Engineer: What is the target?

Analyst: It is a Bacteroidota protein, or possibly one domain of it, from the group known as transposases and their inactivated derivatives. The site combines a loop with helical segments rich in aromatic and basic side chains.

Engineer: The target sequence is: MAYNKKGYYKRAKALQELTARYYEPERHDRCYKWVWRKYVYPQFGICYHSYLRYLHTAVPGEAL

The starting antibody Fv is: VH: EVQLQQSGVELVRAGSSVKMSCKASGYTFTDSSINWVKQRPGQGLEWIGYNNAGSGYTAYNEKFKGKTTLTVDKSSSTAYMQLRSLTSEDSAVYFCARIPHKEVVQGMDYWGQGTTLTVSS VL: DIQMTQIPSSLSASLGDRVSISCRASQDILVDLNWYQQKPDGTIKLLIYFADFLQSGVPSRFSGSGSGTDYSLTISNLEQEDIATYFCQQHDGLPYTFGGGTKLEIK

Co-folded model of the target and the binder:
Amino acid sequence: MAYNKKGYYKRAKALQELTARYYEPERHDRCYKWVWRKYVYPQFGICYHSYLRYLHTAVPGEAL
Amino acid sequence: EVQLQQSGVELVRAGSSVKMSCKASGYTFTDSSINWVKQRPGQGLEWIGYNNAGSGYTAYNEKFKGKTTLTVDKSSSTAYMQLRSLTSEDSAVYFCARIPHKEVVQGMDYWGQGTTLTVSS
Amino acid sequence: DIQMTQIPSSLSASLGDRVSISCRASQDILVDLNWYQQKPDGTIKLLIYFADFLQSGVPSRFSGSGSGTDYSLTISNLEQEDIATYFCQQHDGLPYTFGGGTKLEIK
């Protein structure tokens, strides 16, 4: 699949930065699923599992 | 390498208390939560609770709330679990396990070797 | 509490076989599910997190799948070292809860 890898990494970086703003470990009212429901799904329209894959994506250091 | 080294605990009388330890090494202890899990012989796993080693926040399974106290000592990178008013139902292997804060994984990725507790009448 | 029902409770298979273990939650846990392996010596390690993400260092013959309430762990090309008891665990809500376990034996 030859698609724009820059766009994929740009979204991954954006979601990782958004998550870092709101996520707090061990707080169920600040977990990944909560961040996804409140901030990610309304803005990006992606399902929860896709969001988790973006979080797991290694973004090249130059893309930061 | 990440390691969780648990203390040895053997025989304790019913009605007494015990405190067991879980010493972490190979990573930044305060970037994790230490979870405690009970396994009775030949049986499944039961989550007791966790302590956030950074913030000190503690969550308990309600079943264990009057039975256990979870603490951490940041200076020694050690988590502790105290069990009180011991009965034969407390005889089990007790594991500590970490959930890391700086990784996407939301699972107990490293476990201690377990501490065997036998409660005698 | 979220109850986790795991089947089968025991399983016997041959080297090289493909096996699957089922785990069902009493409510939608939306992929907040982990799989653990407990070896006969009692040691435990994480295999799979978020239903289908493979933990670092775990062989690719292990895979997870599922969503909602129904999840499975698949082990392809069974090896002797796969003799263990396998547990699923949900982290959608507190208390975290485990399935009852599946003891895998190799004949």

How should I read the results?

Analyst: Every effect rests on how a model scores the interface in a predicted structure, so structures and outcomes alike are computed, not measured. Binder residues carry HC or LC, for heavy or light chain, and unlabelled residues are the target's. Numbering is sequential along each chain, not by an antibody scheme. Each variant is built on and compared with the template, the best design so far.

Engineer: What does LC Phe53Val, in CDR-L2, do?

Analyst: It ranks far worse. The template's ring lies against the target's His49, Leu52, Arg53 and His56, whereas the variant cannot be placed with confidence. A short, branched side chain probably cannot cover that stretch of helix.

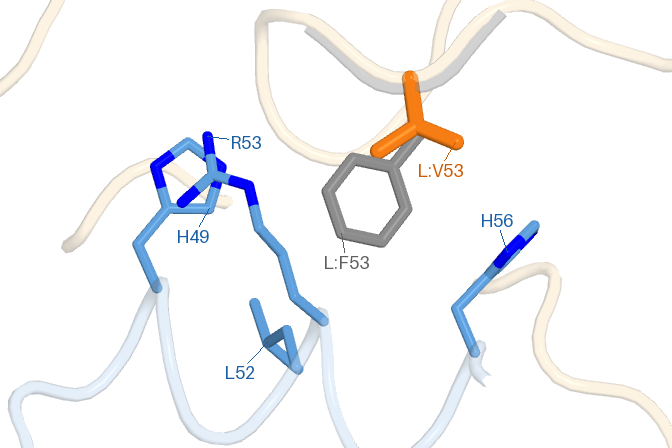
LC Phe53Val laid onto the template's pose near target His49, Leu52, Arg53 and His56, with the old side chain gray, the new one orange and target residues blue. Throughout, dashed lines are the polar contacts of just the one model drawn; the description keeps to bonds found in a majority of the models.

Engineer: And LC Asp32Thr, in CDR-L1?

Analyst: The predicted effect is negative. The aspartate forms a salt bridge with Lys33 and a hydrogen bond with Tyr48. Threonine has no charge to offer the lysine, which may be why the model finds no reliable binding position.

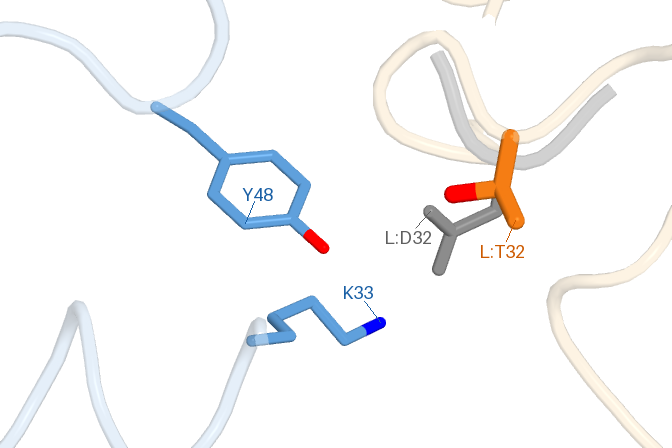
LC Asp32Thr with target Lys33 and Tyr48.

Engineer: How does HC Ser33Lys fare in CDR-H1?

Analyst: It ranks better and becomes the template. Serine touches and hydrogen-bonds to Glu26, while the longer lysine bonds to the backbone of Pro25. Elsewhere, LC Leu30 gains contact with Trp36, and HC Tyr50 loses its hold on Glu26. A positive charge plausibly suits the surroundings of that glutamate, though no salt bridge appears.

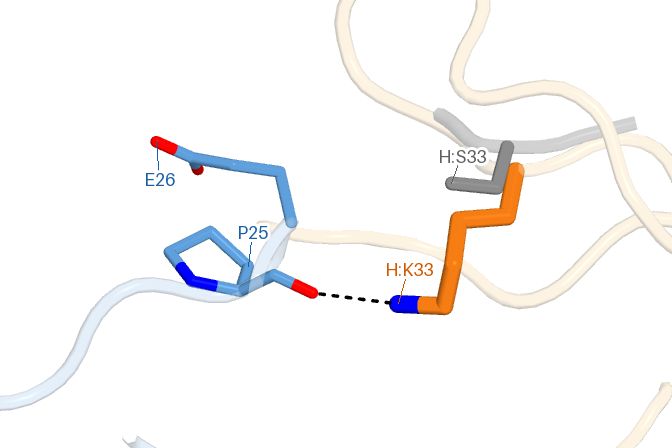
HC Ser33Lys with target Pro25 and Glu26.

Engineer: What about LC Val31Ile, in CDR-L1?

Analyst: This change is predicted to boost binding, so it carries forward. Isoleucine keeps valine's contacts with Tyr48 and His49 and also reaches Leu52, suggesting that the extra carbon fills space against the helix. HC Tyr50 recovers its bond to the Glu26 backbone, and the HC Val104 backbone bonds to His56. His49 gains packing from LC Asp52 but loses a backbone hydrogen bond with LC Phe50.

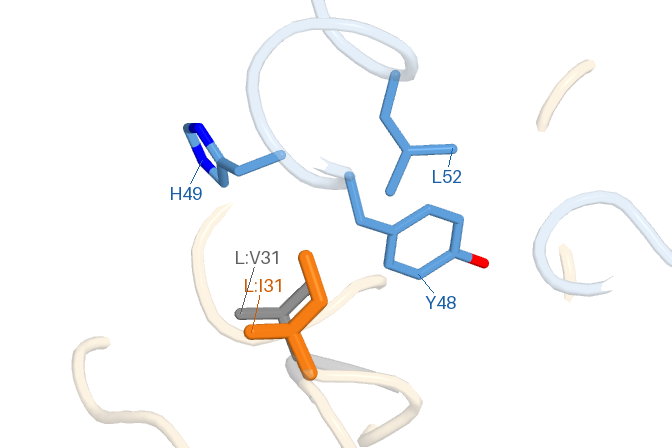
LC Val31Ile with target Tyr48, His49 and Leu52.

Engineer: What happens with HC Gln106Leu, in CDR-H3?

Analyst: The variant is far inferior by the score. Glutamine hydrogen-bonds to Tyr23 and rests against Tyr32, and with leucine the modelled complex becomes uncertain. The two are similar in size, so the polar amide is probably what matters.

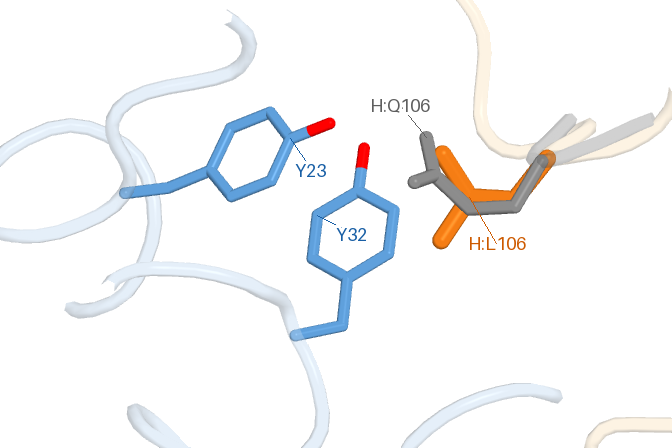
HC Gln106Leu with target Tyr23 and Tyr32.

Engineer: And LC Asp52Ile, in CDR-L2?

Analyst: It is predicted to diminish binding. Isoleucine still touches His49, but the aspartate's hydrogen bond to that residue and its salt bridge with Arg53 are gone. Nonpolar contact alone seems a poor substitute.

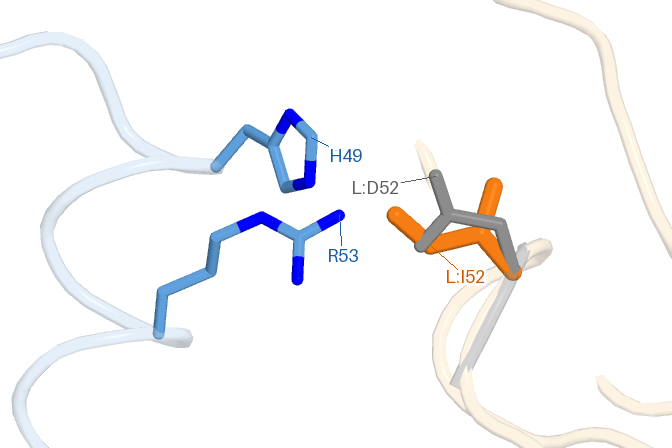
LC Asp52Ile with target His49 and Arg53.

Engineer: What does the framework change LC Tyr49Asn do?

Analyst: Its predicted effect is strongly negative. Tyrosine both leans on His56 and hydrogen-bonds to it, while the asparagine variant settles into no dependable arrangement. This comparison alone cannot separate the loss of the ring from the loss of the bond.

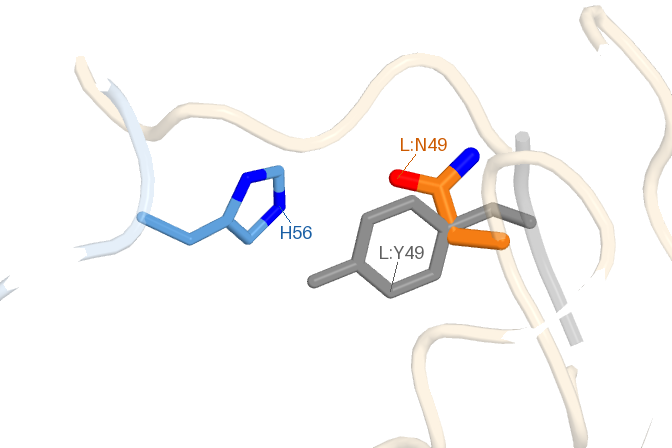
LC Tyr49Asn with target His56.

Engineer: Returning to CDR-H1, how does HC Lys33Phe compare?

Analyst: It ranks far worse, so lysine stays. A rigid, nonpolar ring cannot reproduce the hydrogen bond to the Pro25 backbone and may crowd the loop. That is an inference, since the variant's placement is unreliable.

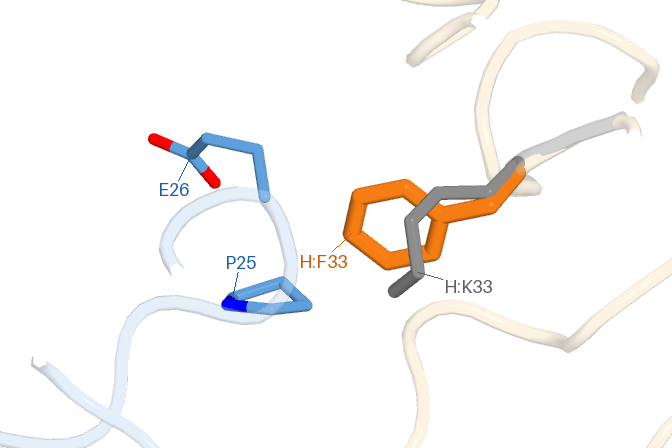
HC Lys33Phe laid onto the template's pose near target Pro25 and Glu26.

Engineer: What about HC Asn52Gly, in CDR-H2?

Analyst: By the score it is far superior, and it becomes the template. Asparagine by now only rests against Glu26, which glycine hardly grazes. The gains come from neighbors: HC Lys33 now presses against Pro25 and Glu26, and HC Tyr50 against Glu26. Removing the side chain may let the target's loop sit closer, and glycine's backbone freedom could also help.

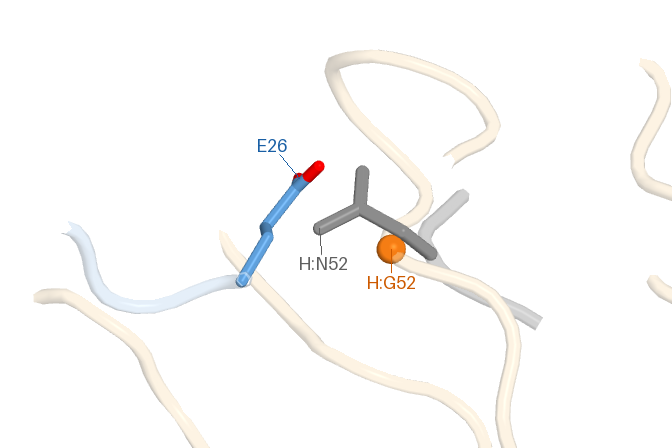
HC Asn52Gly with target Glu26.

Engineer: Does glycine do the same in CDR-L2, as LC Phe53Gly?

Analyst: No, this variant ranks worse. The ring's contacts with His49, Leu52, Arg53 and His56 vanish, and nothing lasting replaces them. LC Tyr49 also loses its bond to His56, and LC Asp52 its packing against His49. Both smaller residues fall short here, pointing to a need for the broad ring. Valine's larger drop comes on a different template, so the two are not directly comparable.

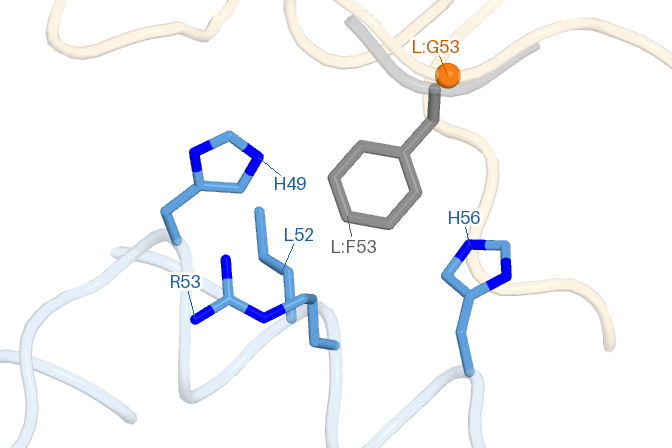
LC Phe53Gly with target His49, Leu52, Arg53 and His56.

Engineer: How about LC Phe50Leu, in the same loop?

Analyst: It is predicted to diminish binding sharply. Both side chains touch Leu52, so the direct contact does not explain the drop. However, HC Val104 loses its contact with Tyr32 and its backbone bond to His56, and LC Asp32 loses its bond to Tyr48. The ring may brace the neighboring loops.

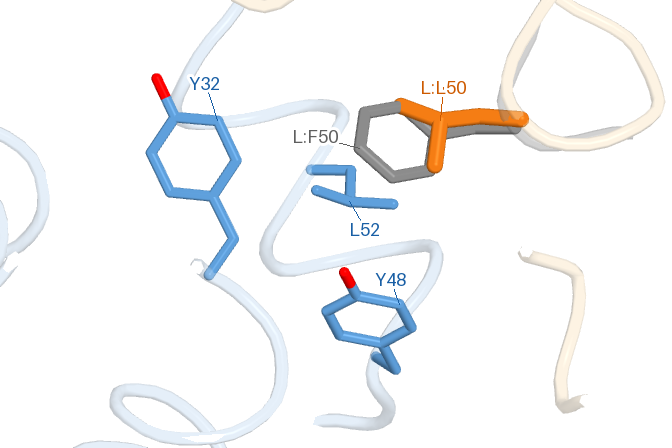
LC Phe50Leu with target Tyr32, Tyr48 and Leu52.

Engineer: And LC Tyr96Glu, in CDR-L3?

Analyst: The predicted effect is about neutral, and the template stands. Tyrosine only brushes His28, and glutamate makes no consistent contact, so the position seems peripheral. HC Lys33 loses its bond and packing with Pro25 at no evident cost.

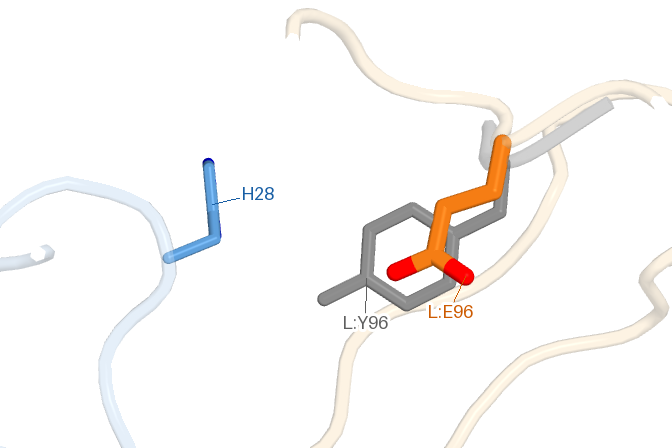
LC Tyr96Glu with target His28.

Engineer: What does LC Tyr49Phe do in the framework?

Analyst: It ranks about level, so tyrosine remains. Phenylalanine still lies against His56, although the hydroxyl's hydrogen bond is lost, as is the backbone bond from HC Val104 to His56. Taken with the asparagine result, this suggests that the ring matters more than either bond.

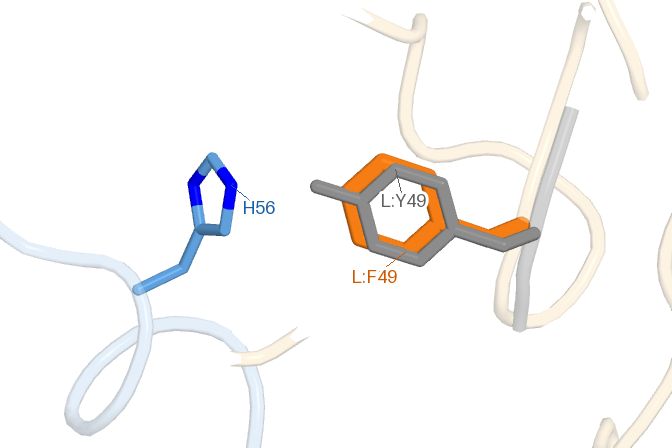
LC Tyr49Phe with target His56.

Engineer: And HC Lys33Arg, in CDR-H1?

Analyst: The score is essentially unchanged, and lysine is kept. Arginine preserves the bond to the Pro25 backbone, though not the packing against Pro25 and Glu26. A long, positively charged side chain seems to be the useful feature, which also fits the poorer showing of serine and phenylalanine.

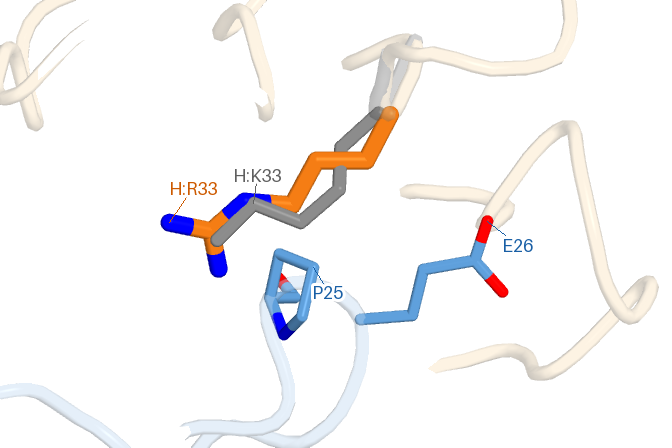
HC Lys33Arg with target Pro25 and Glu26.

Engineer: How does LC Ile31Glu fare in CDR-L1?

Analyst: It ranks far worse. In this template isoleucine nestles against Tyr48 and His49, whereas glutamate leaves Tyr48 and only skims His49. HC Val104 again loses its bond to His56. The likely cost is replacing nonpolar packing with a charge, right beside the acidic LC Asp32.

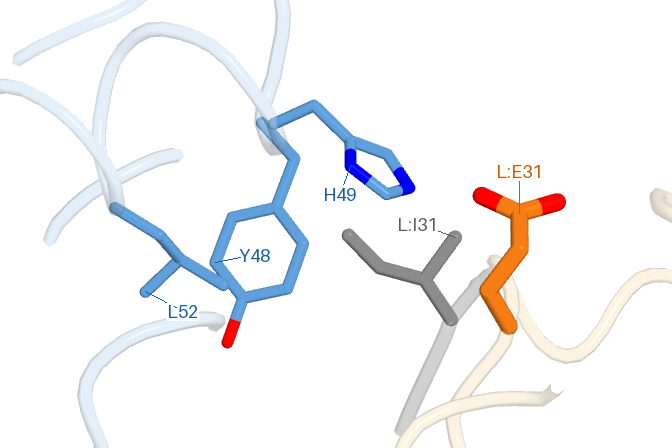
LC Ile31Glu with target Tyr48, His49 and Leu52.

Engineer: Which design is best overall?

Analyst: The one combining HC Ser33Lys, HC Asn52Gly and LC Val31Ile. It ranks far better than the start, and its interface is predicted with confidence. Its sequence is: VH: EVQLQQSGVELVRAGSSVKMSCKASGYTFTDSKINWVKQRPGQGLEWIGYNGAGSGYTAYNEKFKGKTTLTVDKSSSTAYMQLRSLTSEDSAVYFCARIPHKEVVQGMDYWGQGTTLTVSS VL: DIQMTQIPSSLSASLGDRVSISCRASQDILIDLNWYQQKPDGTIKLLIYFADFLQSGVPSRFSGSGSGTDYSLTISNLEQEDIATYFCQQHDGLPYTFGGGTKLEIK

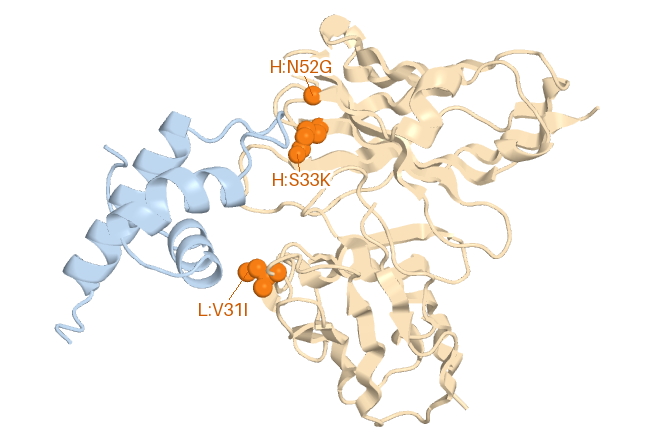
The whole final complex, with the target pale blue, the binder pale orange and the side chains that differ from the start as orange spheres.

Engineer: So what does this target want from a binder?

Analyst: Along the helical face from Tyr48 to His56, the predictions favor aromatic rings at LC positions 49, 50 and 53, and isoleucine at LC position 31. They also favor specific polar partners: LC Asp32 for Lys33 and Tyr48, LC Asp52 for His49 and Arg53, and HC Gln106 for Tyr23.

At the target's Pro25 and Glu26, they favor lysine or arginine at HC position 33 and glycine at HC position 52. In the best design, HC Tyr50 and the backbone of HC Ala53, Gly54 and Ser55 all hydrogen-bond to Glu26, though no variant tests them.

LC Tyr96 and the hydroxyl of LC Tyr49 appear dispensable. The predictions argue against replacing the three light-chain rings with smaller side chains, removing the charged or amide groups from the polar partners, putting phenylalanine at HC position 33, or placing an acid at LC position 31.